Side-chain replacements in a minibinder against a polyketide cyclase/dehydrase

The starting design is a 69-residue minibinder that lays its beta strands and a loop against a polyketide cyclase/dehydrase from Actinomycetospora. Nothing here comes from an assay: all structures and effects on binding are model predictions.

Target: MTRGQRGARIVPVTQTRFVATTIRRDWREVYAYAADPRHLVAWASGLAEARVSEDPDRPGTWLADSPMGRVEVVFAPPNDLGVLDHTVRLPDGVEVPNPLRVVPLGDGAEVVFHVRHRDGTSDEEFAADADHVARDLEALRRTLESG

Starting binder: MKKGRRTIIRIKLKGSGARKAYLSYDKEEDKYFLVLVFPNSFRVERITKEEAEILLDVFKPKEVEEEEL

Folding the sequences together gives this model.
Amino acid sequence: MTRGQRGARIVPVTQTRFVATTIRRDWREVYAYAADPRHLVAWASGLAEARVSEDPDRPGTWLADSPMGRVEVVFAPPNDLGVLDHTVRLPDGVEVPNPLRVVPLGDGAEVVFHVRHRDGTSDEEFAADADHVARDLEALRRTLESG
Amino acid sequence: MKKGRRTIIRIKLKGSGARKAYLSYDKEEDKYFLVLVFPNSFRVERITKEEAEILLDVFKPKEVEEEEL
Repeated sequence: MTRGQRGARIVPVTQTRFVATTIRRDWREVYAYAADPRHLVAWASGLAEARVSEDPDRPGTWLADSPMGRVEVVFAPPNDLGVLDHTVRLPDGVEVPNPLRVVPLGDGAEVVFHVRHRDGTSDEEFAADADHVARDLEALRRTLESG
Repeated sequence: MKKGRRTIIRIKLKGSGARKAYLSYDKEEDKYFLVLVFPNSFRVERITKEEAEILLDVFKPKEVEEEEL
């Protein structure tokens, strides 16, 4: 139902790339750390300079005062399944989904991000997007393994 | 839109791969940032004043849009 909007392209996903890292920590510890929106400043580069607080009027919605202005972050409900999916909403209304999962891997964890290539995005733009995700996952790994 | 702590200018940064790009200036901390928005990620990179001036110079006559939050 979004067809026909000027400039808008609600387009099919033409490819998904799984970008992953492995972390030498128990997967429940990885989940607990990454599910806390206040920790995003430590590993999510888009929020590195942000101040993050929960919206008192909308429990579960987090507000980040960032160089881009005020953004909203909403995580999937707390769960035992390793689901870390969250959405960042920018002040201009753009939503940036972060489909993110943590799964057990031996005594540690594997964290997987689903990077989606949408029609209208060049292969170069898609590769750059995936590279940025990979850098964020590496920052998460370093943070959790530095102890 | 309330006058705020930051000045944010949309720029067109060709070759970056980003859908949208912005320069952001934090008046309170005197810090400059380049913001890149992709379909699956959102990046904030701290830059120097000199780098910000270069970006404005390169794109100012043609592609600079100024907004305040």

The binder's strands cover two target loops, with I8, Y22 and V35 against target M68, and F33 and V44 against target P67. The binder loop from F38 to S41 meets a target helix, where N40 and S41 hydrogen-bond to target D129. Binder R6 and K20 form salt bridges with target D65 and D92, respectively.

Each variant is built from and compared with the reference, the best design so far. Residues belong to the binder unless assigned to the target.

S24W+N40W+S41L ranks lower than the starting design and is dropped. The model cannot place it reliably. All three original side chains make hydrogen bonds: S24 to the backbone of target P67, N40 and S41 to target D129. Bulky, largely nonpolar groups probably suit these sites poorly, though their separate effects are unknown.

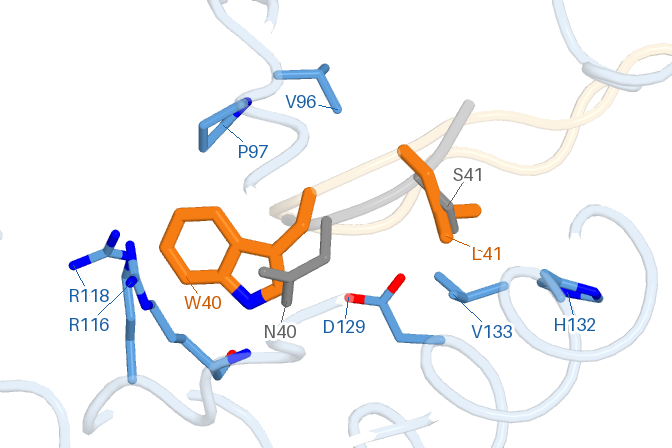
N40W and S41L, laid onto the earlier pose near target R116, D129 and H132, with old side chains gray, new ones orange and target residues blue. These views use one predicted model apiece and draw its polar contacts as dashes; the discussion ignores those that don't recur across predictions.

P39Q comes out ahead in the prediction and becomes the reference. The loop proline only grazes the target. Glutamine reaches target R118 and T121, hydrogen-bonding to the latter, while its backbone bonds to target D129. Proline has no backbone NH to donate, so the gain plausibly comes from the main chain as well as the longer side chain.

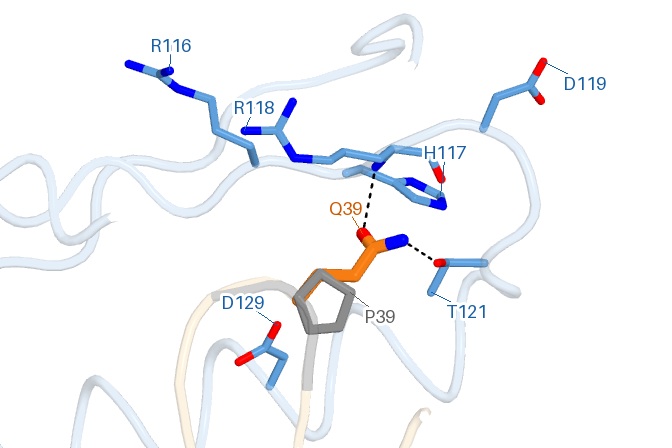
P39Q beside target R118, T121 and D129.

I8F+F33L+F38W scores far below the reference and is discarded. No dependable pose emerges. In the reference, I8 touches target M68, F33 lies against target E49 and P67, and F38 rests on the target helix. The new residues are also hydrophobic, which suggests a problem of size or shape, but none can be singled out.

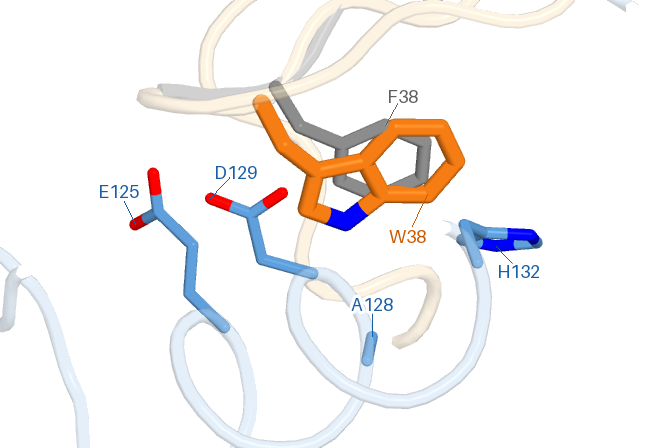
F38W with target E125, A128, D129 and H132.

R43H leaves the ranking about level and is not kept. The arginine on strand 4 lies against target H132, close to the like charge of target R135. Histidine keeps the contact, avoids the charge and hydrogen-bonds to target S45, whose backbone now pairs with that of V44. These attractive changes bring no clear advantage.

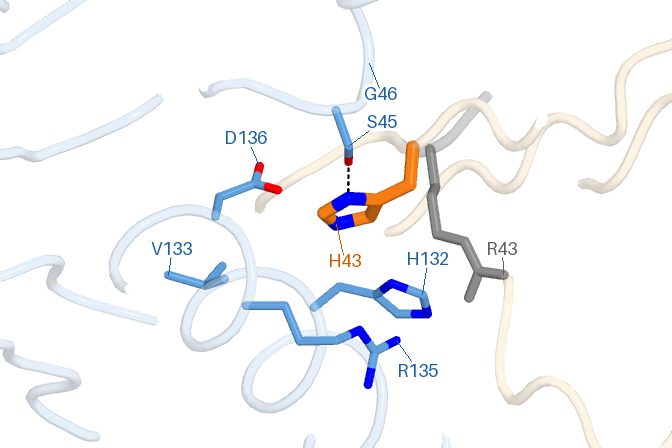
R43H among target S45, H132 and R135.

With F42A, the modelled interaction is essentially unchanged, and the reference stands. The phenylalanine on strand 4 touches target G46, L47, V88 and L90. Alanine gives these up but touches target M68, keeps the backbone pairing with target G46 and adds a backbone bond to target S45. The large ring appears dispensable.

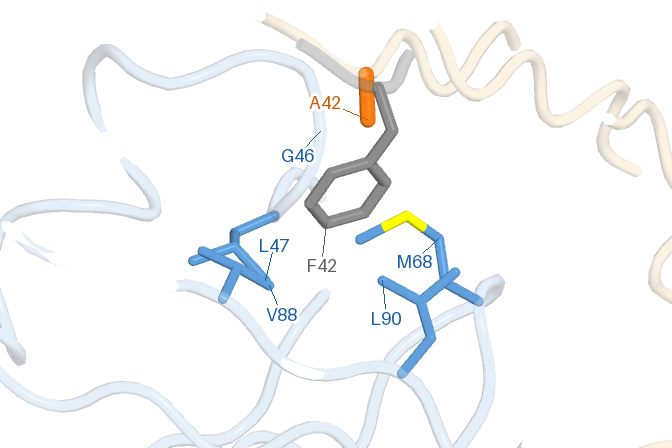
F42A facing target G46, L47, M68, V88 and L90.

F33Y ranks alongside the reference and is set aside. On strand 3, either ring lies against target E49 and P67, and the added hydroxyl finds no target partner here.

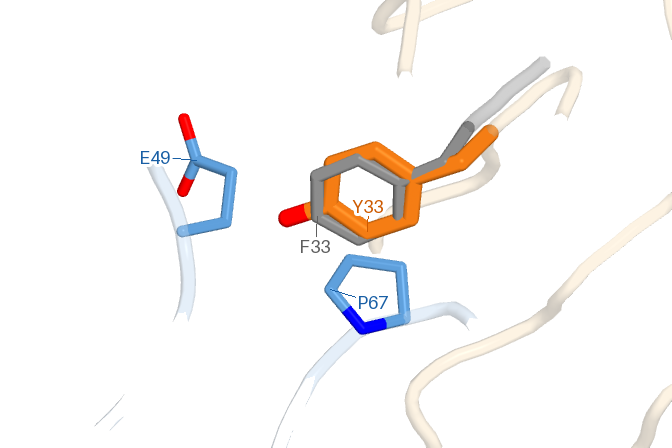
F33Y next to target E49 and P67.

F33D+F42I+R43D is expected to reduce affinity, so the reference stays. D43 turns the repulsion with target R135 into a salt bridge, and I42 keeps the backbone pairing with target G46. D33, however, loses the ring's contact with target E49. Placing an acid near that glutamate may be costly, though this is not tested alone. A new salt bridge does not guarantee a better design.

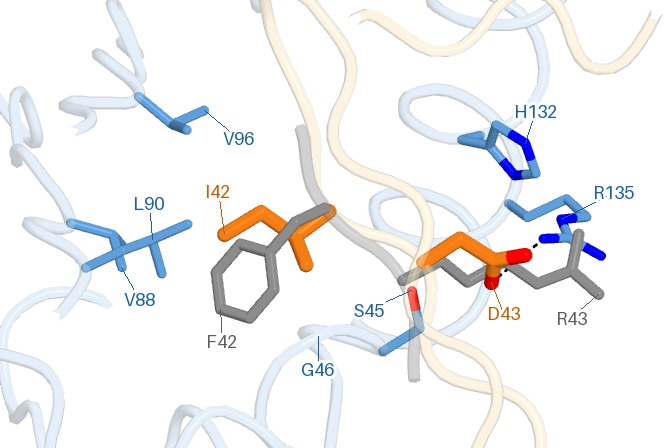
F42I and R43D with target G46, V88, V96, H132 and R135.

I8Y+E29L makes little difference to the prediction and is not carried forward. On strand 1, tyrosine loses isoleucine's contact with target M68 and only brushes the surrounding loop. Loop residue E29 scarcely reaches target R51, and leucine makes no lasting contact. Elsewhere, Y22 and F42 lose hydrogen bonds while new nonpolar contacts form, perhaps in compensation.

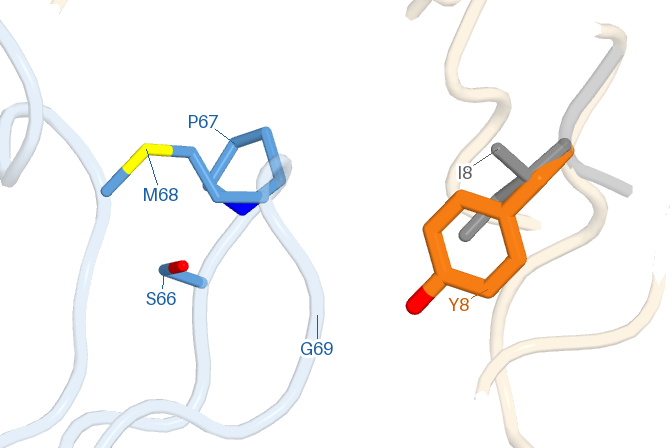
I8Y by target S66, P67, M68 and G69.

V44T scores about the same as the reference, which remains in place. Threonine resembles valine in shape and preserves strand 4's contacts with target G46 and P67. Its hydroxyl bonds to the backbone of target G46, and its main chain pairs with target S45. The cost of taking a hydroxyl out of water may offset these gains.

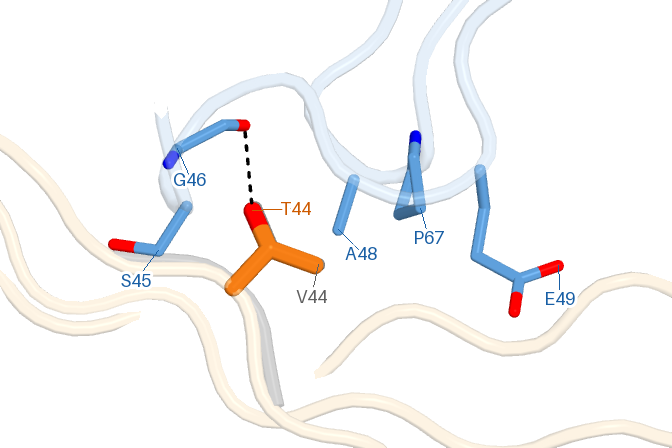
V44T near target S45, G46 and P67.

E29D has no appreciable predicted effect and is left behind. The shorter acid loses the marginal contact with target R51. Q39 also loses its hydrogen bond to target T121, suggesting that this bond is not essential.

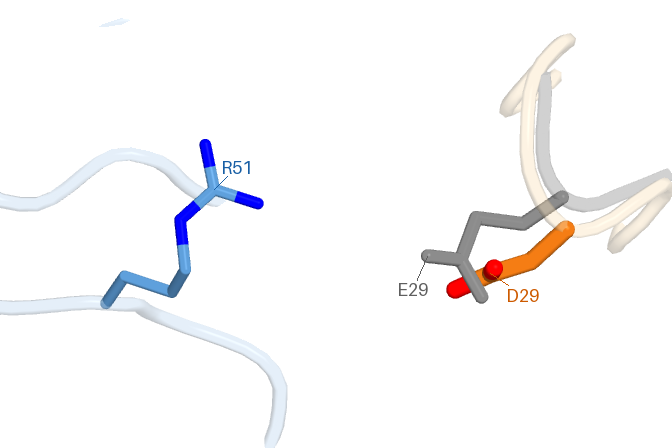
E29D and target R51.

With L69I, the modelled interaction gets stronger, and this variant becomes the reference. The C-terminal leucine only skims target G69 and R70, whereas isoleucine settles against both and against target D65. R19 gains contact with target E125, while Q39 loses its bond to target T121. A better-seated chain end may explain the gain, without implying that only isoleucine can provide it.

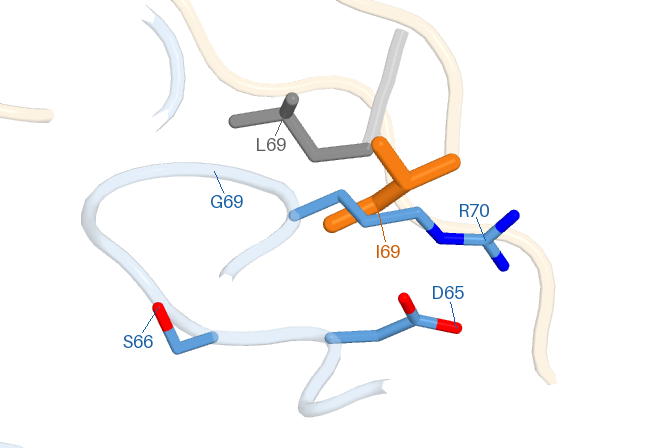
L69I with target D65, G69 and R70, the old binder laid onto the new pose.

E67K comes out behind in the prediction and is rejected. The glutamate on strand 5 hydrogen-bonds to the backbone of target R70, while lysine holds no steady contact. Lysine's side chain cannot accept a hydrogen bond and brings positive charge toward an arginine, either of which could explain the loss.

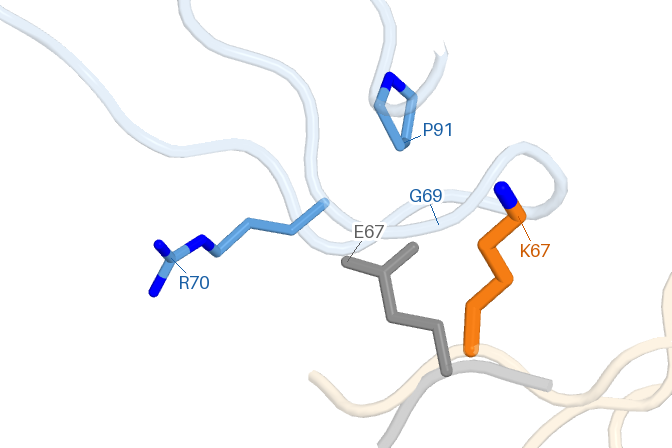
E67K near target G69, R70 and P91.

S24N+R43H ranks higher and is adopted as the reference. On strand 2, asparagine keeps serine's bond to the backbone of target P67. H43 again bonds to target S45 and removes the like charge near target R135. V44 pairs with target S45, K31 forms a salt bridge with target E49, and Q39 regains target T121, although Y22 loses its bond to target D92. Since R43H alone was neutral earlier, the gain may depend on N24 or on the changed background.

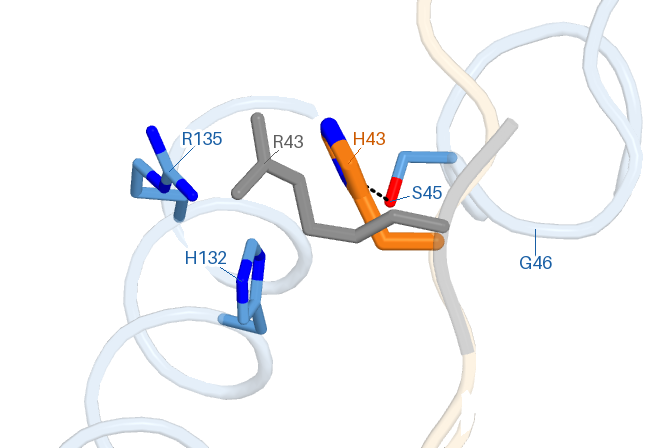
R43H with target S45, G46, H132 and R135.

For Q39F+N40A+F42L, the modelled interaction gets weaker, and the reference is retained. F39 cannot hydrogen-bond to target T121. A40 keeps its backbone bond to target D129 but loses the side-chain bonds to that residue and to the backbone of target R116. L42 no longer pairs with target G46, and H43 and V44 let go of target S45. Losing these polar links is a likely cause, though the blame cannot be divided among the replacements.

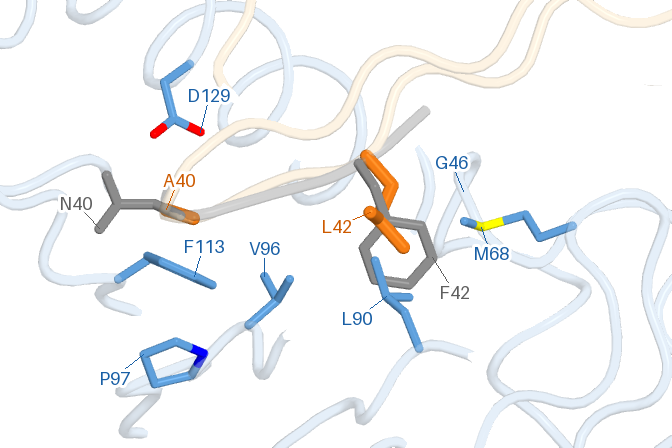
N40A and F42L amid target G46, M68, L90, F113 and D129.

F33Y+F42A+I69L is expected to enhance affinity and takes over as the reference. This time Y33 hydrogen-bonds to target E49, while K31 loses its salt bridge there. A42 trades the ring's nonpolar contacts for a backbone bond to target S45 and stays paired with target G46. The restored L69 makes the same contacts as isoleucine, so that seating does not require the branched isomer's particular shape. F33Y and F42A were each neutral earlier, so the benefit seems to depend on context.

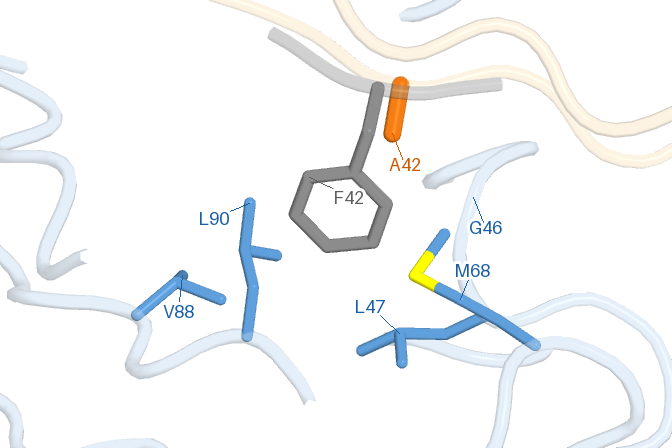
F42A opposite target G46, L47, M68, V88 and L90.

S16V+N24S+V44T scores above the reference and replaces it. Neither residue at loop position 16 holds contact with the target. S24 keeps the bond to the backbone of target P67 but gives up one to target M68. T44 adds a bond to the backbone of target G46 and contacts with target A48 and P67. R19 and E29 gain salt bridges with target D92 and R51, respectively. Threonine makes the clearest local gain, but it was neutral alone and cannot take sole credit.

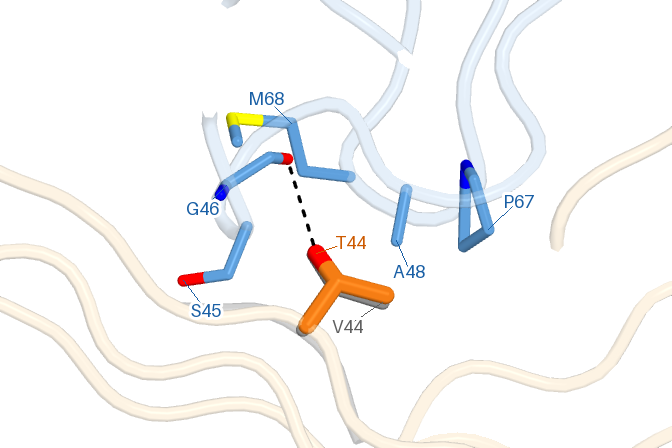
V44T against target S45, G46, A48, P67 and M68.

This design is the best overall, ranking far above the start with a confidently predicted interface. It carries S16V+F33Y+P39Q+F42A+R43H+V44T, with positions 24 and 69 back at their original residues.

Final binder: MKKGRRTIIRIKLKGVGARKAYLSYDKEEDKYYLVLVFQNSAHTERITKEEAEILLDVFKPKEVEEEEL

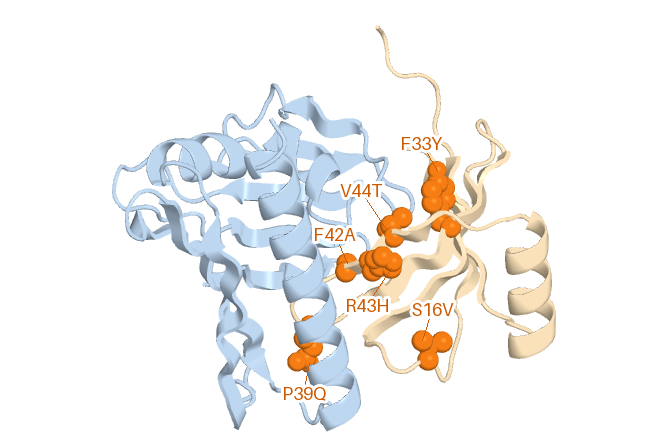
The final complex, with the target pale blue, the binder pale orange and side chains that differ from the start as orange spheres.

The predictions favor a polar binder loop around target D129: glutamine at 39, asparagine at 40 and serine at 41, with F38 resting on the helix. Along strand 4, they favor hydrogen bonding to target S45 and G46, supplied by a small residue at 42, histidine at 43 and threonine at 44. Each of these three helps only as part of a winning combination, if at all, so they are best considered together. Around target P67 and M68, the favored design has aliphatic I8 and V35, a small hydrogen-bond donor at 24, and tyrosine at 33, which also reaches target E49. Lysine or arginine faces target D92, and leucine or isoleucine serves at 69.

The clearest single replacement to avoid is lysine for glutamate at 67. Combinations that put nonpolar residues at 39 to 41, an acid at 33, or tryptophan at 24 or 38 also fare poorly in the predictions, although no one replacement in those combinations is established as the cause.